Q: The target is an inorganic diphosphatase from Bacillales, possibly a single domain of it, and the binder is a nanobody.

Target sequence: MGKVLVFGHKSPDTDAICSAIAFADLKKQLGEDVEAVRLGDLNGETEYVLNHFGVAVPRLVKTVANEVPAVYLVDHNERAQSADDIEDVEVLSVVDHHRIANFETKAPLFYRAEPVGCTATIINKLYKEAAPRF

Starting nanobody: QVQLVESGGGVVQPGRSLRLSCAASGFTISIQSSGWYRQAPGKQRELVARIKSDDDDINYADSVKGRFTISRDNSKNTMYLQMNSLKPEDTAVYYCAAVRRPDYYRAKVYWGQGTQVTVSS

Where do they meet?

A: The site is mostly loops, with parts of helices and strands. It mixes acidic target residues such as E32, D88 and E90, basic ones such as K27 and R133, and nonpolar ones such as L30, P69 and L92. Numbering is sequential along each chain, not by an antibody scheme. All structures and outcomes here are computed predictions, untested by experiment.

Q: What happens with R106G and Y110D, both in the nanobody's CDR3?

A: Predicted binding is weaker than for the start, which remains the incumbent. Originally R106 rests against target E32 and Y110 grazes target G2. The variant cannot be placed reliably, so there are no new contacts to explain the loss, and neither mutation can be singled out.

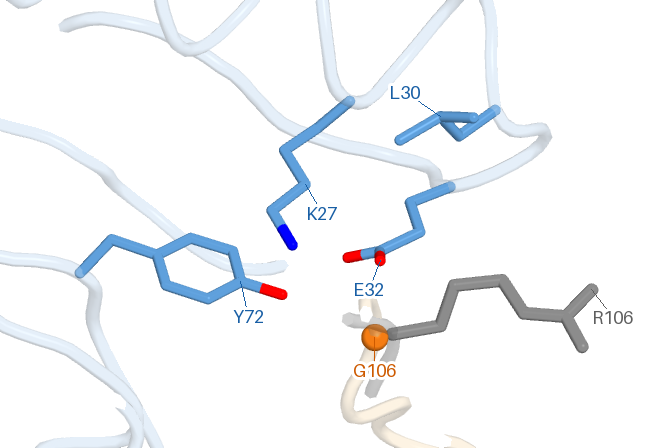
R106G is shown near target K27, L30, E32 and Y72, with the old side chain gray, the new one orange and target residues blue. Only one of the repeated predictions is pictured each time, with dashes for its possible hydrogen bonds; the text goes by what most predictions agree on, which may be fewer bonds.

Q: How about R50K in CDR2 with R101W in CDR3?

A: That is a large predicted loss. In the incumbent, R50 hydrogen-bonds to the backbone of target E87 and touches V89, while R101 forms a salt bridge with target E90 and lies against L92, bonding to its backbone. The variant has no dependable pose, and either mutation could be responsible.

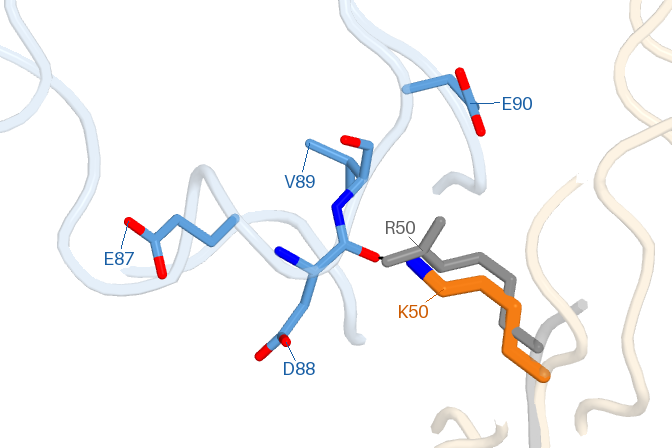
R50K is shown with target E87, D88, V89 and E90.

Q: And V99M with R101N, within CDR3?

A: This pair comes out far behind in the prediction. V99 sits against target P69 and A70, where methionine may be too long, and asparagine probably lacks arginine's reach to target E90. Both ideas are inferences, since the variant's placement is uncertain.

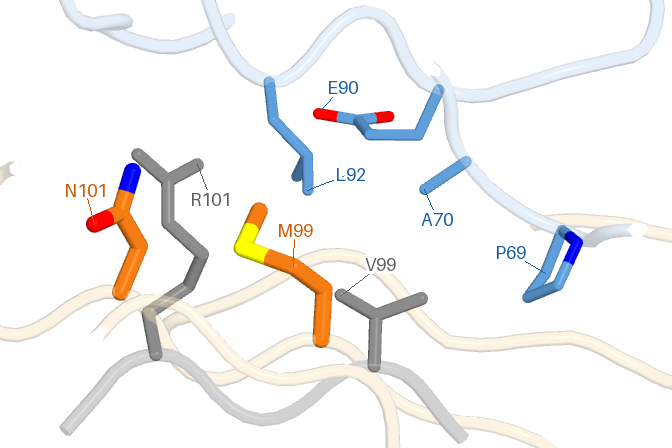
V99M and R101N are shown with target P69, A70, E90 and L92.

Q: What does D57L do in CDR2?

A: Predicted binding is about the same, so the incumbent stays. Aspartate forms a salt bridge with target K106; leucine gives that up but still leans on the lysine. The charge pair seems to add little, as is common where water competes for both partners.

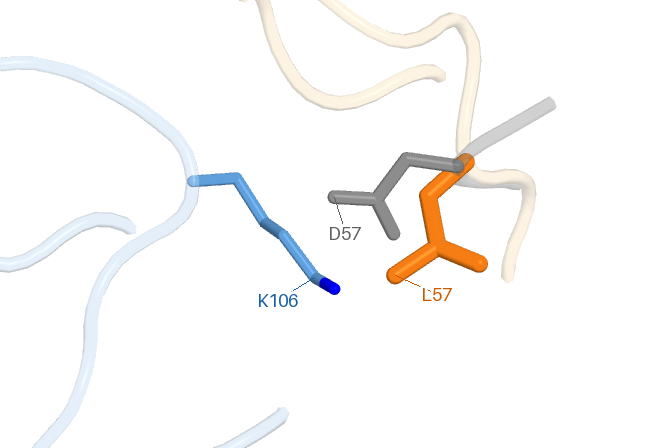
D57L is shown beside target K106.

Q: What if D57E is combined with V109T in CDR3?

A: The combination is predicted to impair binding. In the incumbent, D57 pairs with target K106, and V109 nestles against target G2 and P69, with a backbone-to-backbone hydrogen bond to G2. Glutamate keeps the charge and threonine roughly keeps the shape, yet no trustworthy pose emerges, leaving the cause unclear.

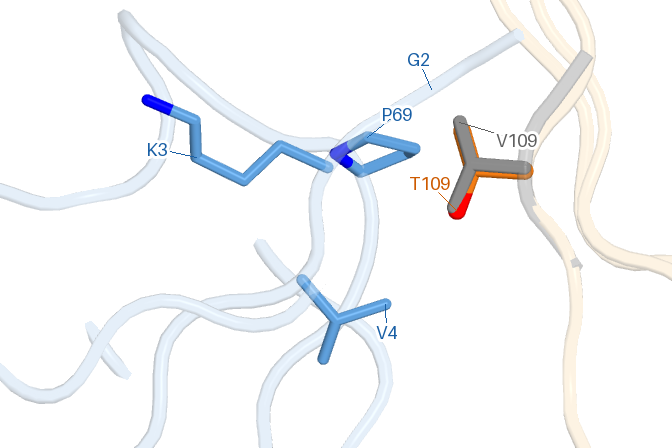
V109T is shown with target G2, K3, V4 and P69.

Q: How does R50V with Y110L fare?

A: It comes out about level and is not kept. V50 loses the bond to target E87 and only brushes D88, while L110 makes no lasting contact. Binder S33 still touches target E90 but loses its hydrogen bond. However, binder K52 and R45 gain bonds to the backbones of target E87 and E67, respectively, which may compensate.

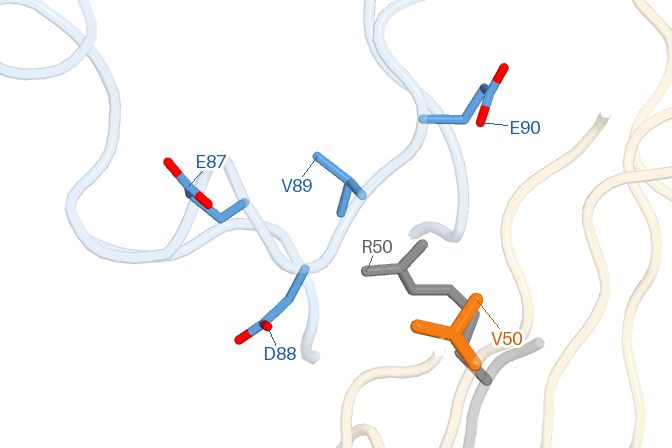
R50V is shown with target E87, D88, V89 and E90.

Q: Y105F removes a hydroxyl from CDR3. What follows?

A: Predicted binding is stronger, and this variant becomes the incumbent. Tyrosine lies against target R133 and hydrogen-bonds to it. Phenylalanine instead settles among target F23, L26, K27, L30 and F110, keeping its backbone bond to K27. Without a hydroxyl needing a polar partner, the ring presumably suits this largely hydrophobic patch.

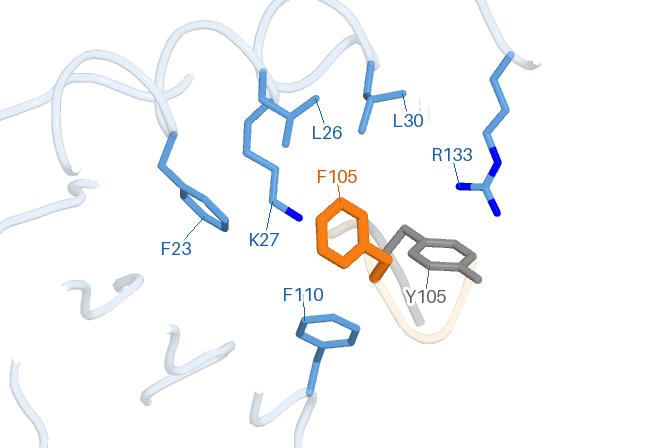
Y105F is shown with target F23, L26, K27, L30, F110 and R133.

Q: What about S33K in CDR1?

A: It scores below the new incumbent. Serine's hydrogen bond to target E90 gives way to close contact and a salt bridge, and binder R101 regains a bond to the backbone of target L92. Those contacts do not explain the loss, though confining a long, charged side chain may be costly.

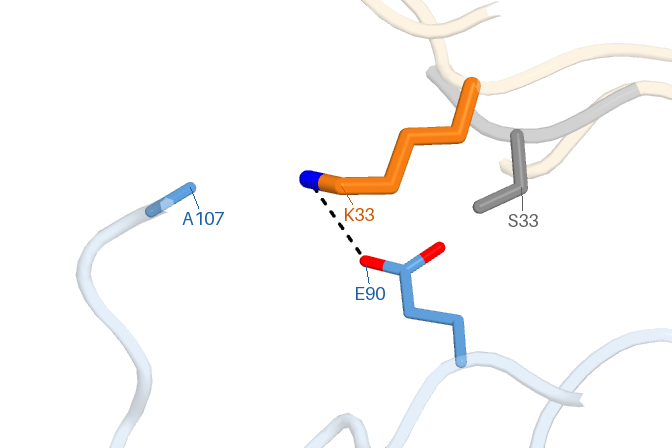
S33K is shown with target E90 and A107.

Q: And A107K, in the nanobody's CDR3?

A: Predicted binding is much weaker. Alanine tucks against target L92 while its backbone hydrogen-bonds to target E32. With lysine there is no reliable arrangement to inspect, but a spot that fits a methyl group plausibly lacks room for it, even with an acid nearby.

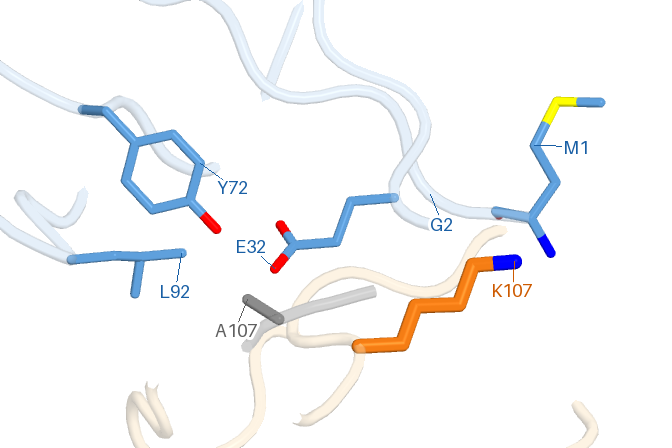
A107K is shown with target M1, G2, E32, Y72 and L92.

Q: Two residues along, what does V109E do?

A: It is predicted to impair binding severely. Valine fits against target G2 and P69, its backbone bonded to that of G2. The variant's pose is unresolved; a likely reason is that glutamate would bury a charge against proline and backbone, where it is poorly solvated.

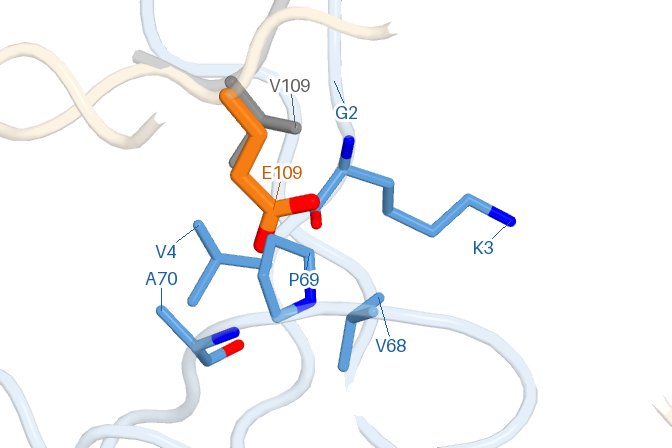
V109E is shown with target G2, K3, V4, V68, P69 and A70.

Q: How do R101N and R106H do together?

A: They come out behind in the prediction. R101 lies against target L92, which asparagine hardly reaches. H106 exchanges target E32 for L30 and R133, hydrogen-bonding to the latter, and binder R45 and V99 gain contacts too. Reduced packing at 101 may outweigh all this, but the pair does not isolate it.

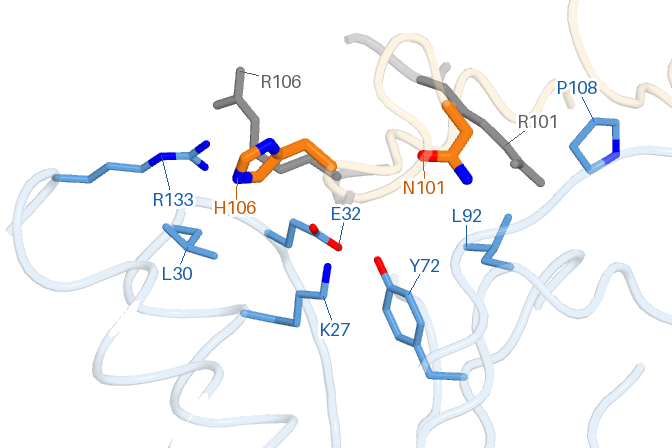
R106H and R101N are shown with target K27, L30, E32, Y72, L92, P108 and R133.

Q: What about R106T alone?

A: That brings a large predicted gain and joins Y105F in the incumbent. Arginine leans on target E32, whereas threonine only skims target K27, L30, E32, Y72 and R133. Elsewhere, framework R45 bonds to the backbone of target E67, the backbone of binder L47 bonds to target N66, and binder V99 meets target A70. Removing a long cation near K27 and R133 may let the whole nanobody seat better.

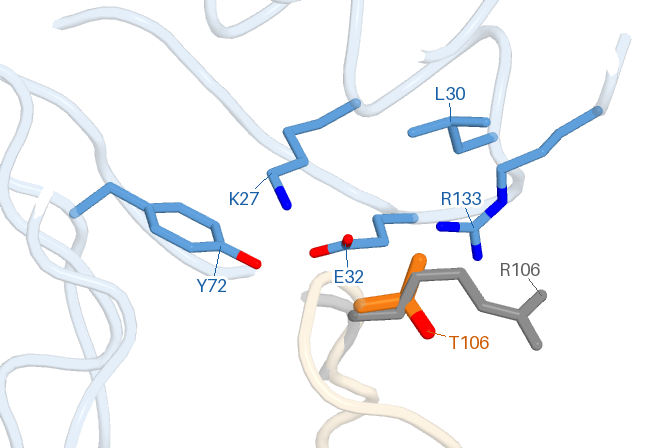
R106T is shown with target K27, L30, E32, Y72 and R133.

Q: Back in CDR2, what does R50Q do?

A: The result is a predicted loss. Arginine here bonds to the backbones of target E87 and D88; glutamine keeps only the D88 bond. Binder K52 picks up E87, but L47 loses target A65 and N66, and V99 loses target A70. Since valine is tolerated alongside Y110L in the starting design, arginine's value may depend on how the nanobody sits.

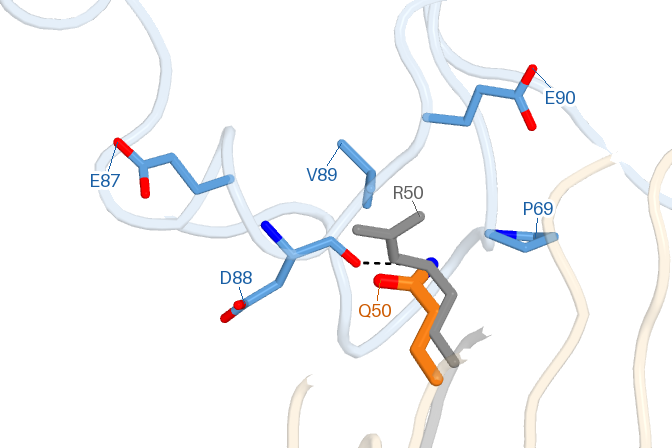
R50Q is shown with target P69, E87, D88, V89 and E90.

Q: And Y104L in CDR3?

A: It scores below the incumbent. Both side chains touch target F110, so the contacts alone offer no explanation. A broad aromatic ring may simply cover that phenylalanine better than leucine does.

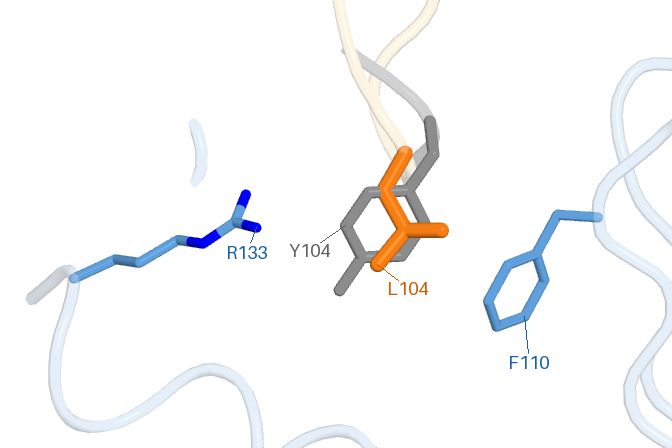
Y104L is shown with target F110 and R133.

Q: What comes of I31G with S33A in CDR1?

A: The pair is predicted to improve binding, and both enter the incumbent. Neither residue at 31 holds a target contact, and A33 stays against target E90 without serine's hydrogen bond. Binder R50 trades its bond to the backbone of target D88 for a salt bridge, K52 bonds to the backbone of target E87, and Y37 meets target N66. Smaller side chains may help neighbours settle, but neither mutation alone can take the credit.

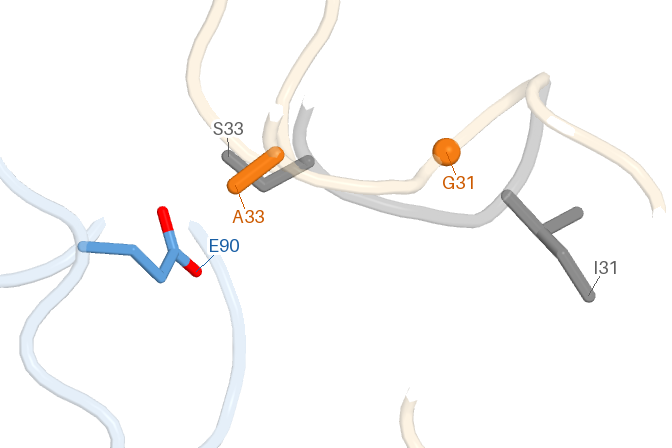
S33A and I31G are shown with target E90.

Q: How does D56Q in CDR2 compare?

A: Predicted binding is essentially unchanged, and the incumbent stands. Aspartate has only a glancing contact with target K106, and glutamine has no consistent partner, which suggests a peripheral position.

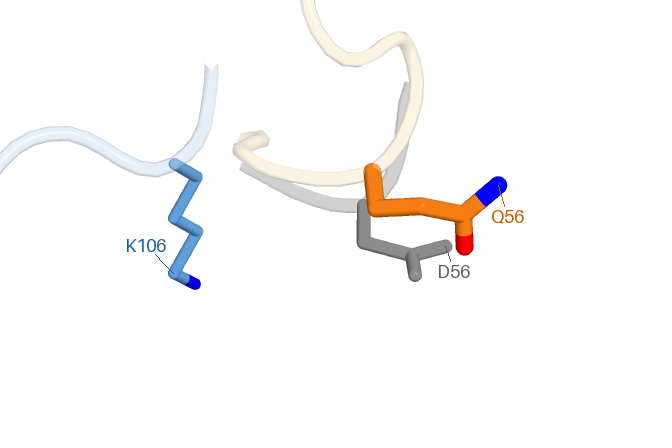
D56Q is shown near target K106.

Q: What does V109T do by itself?

A: It roughly ties in the prediction and is not adopted. Threonine preserves the fit against target G2 and P69 and the backbone bond to G2, adding a hydrogen bond to the backbone of target K3. That bond may offset the cost of burying a hydroxyl. The incumbent has changed since the pairing with D57E, so this does not pin that loss on D57E.

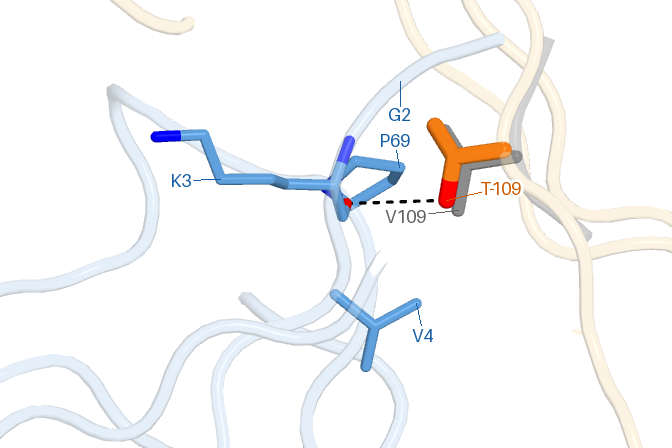
V109T is shown among target G2, K3, V4 and P69.

Q: And T106F in CDR3?

A: There is no clear predicted difference, so threonine stays. In this incumbent it touches target E32 and hydrogen-bonds to R133, while phenylalanine spreads over target L30, G31 and E32. Bulk is apparently tolerated, which hints that arginine's drawback is its charge or flexibility.

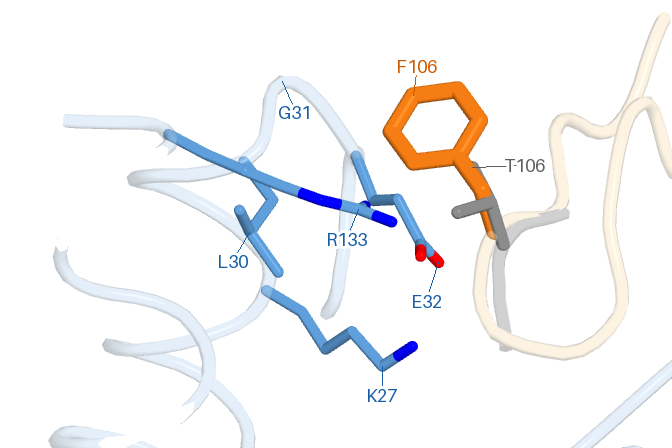
T106F is shown with target K27, L30, G31, E32 and R133.

Q: Which variant is best overall?

A: The one carrying I31G, S33A, Y105F and R106T. Its predicted binding is far stronger than the start's, and its interface is modelled with confidence.

Its sequence: QVQLVESGGGVVQPGRSLRLSCAASGFTISGQASGWYRQAPGKQRELVARIKSDDDDINYADSVKGRFTISRDNSKNTMYLQMNSLKPEDTAVYYCAAVRRPDYFTAKVYWGQGTQVTVSS

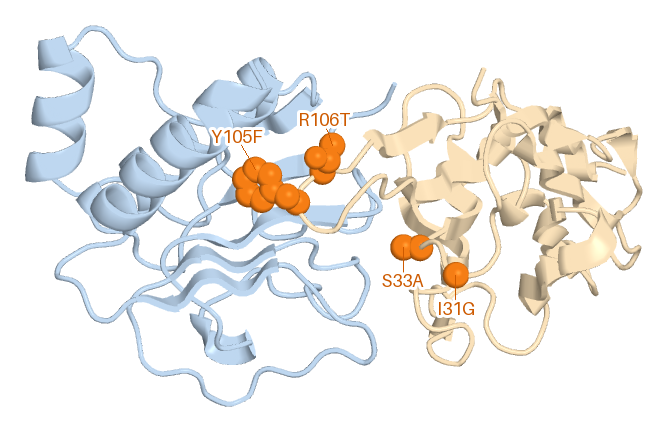
The whole final complex is shown with the target pale blue, the binder pale orange and side chains that differ from the start as orange spheres.

Q: What does this target want from a binder?

A: The predictions favor a closely fitting CDR3: phenylalanine at 105 for the patch around target L30 and F110, tyrosine over leucine at 104, and threonine or phenylalanine over arginine at 106. They favor a small residue at 107 against target L92, and compact valine or threonine at 109, whose backbone pairs with target G2. Arginine at 101 looks worth keeping, although every replacement comes with a second mutation.

Along the target's acidic E87 to E90 stretch, they favor polar partners, supplied by binder R50, K52, S53 and N59, with small residues at 31 and 33, assessed as a pair. Framework Y37, R45 and L47 meet target A65 to E67, while binder positions 56 and 57 seem to contribute little. The predictions argue against lysine at 33 or 107, glutamate at 109 and glutamine at 50. On this surface, a nearby opposite charge is not enough reason to add a long, charged side chain.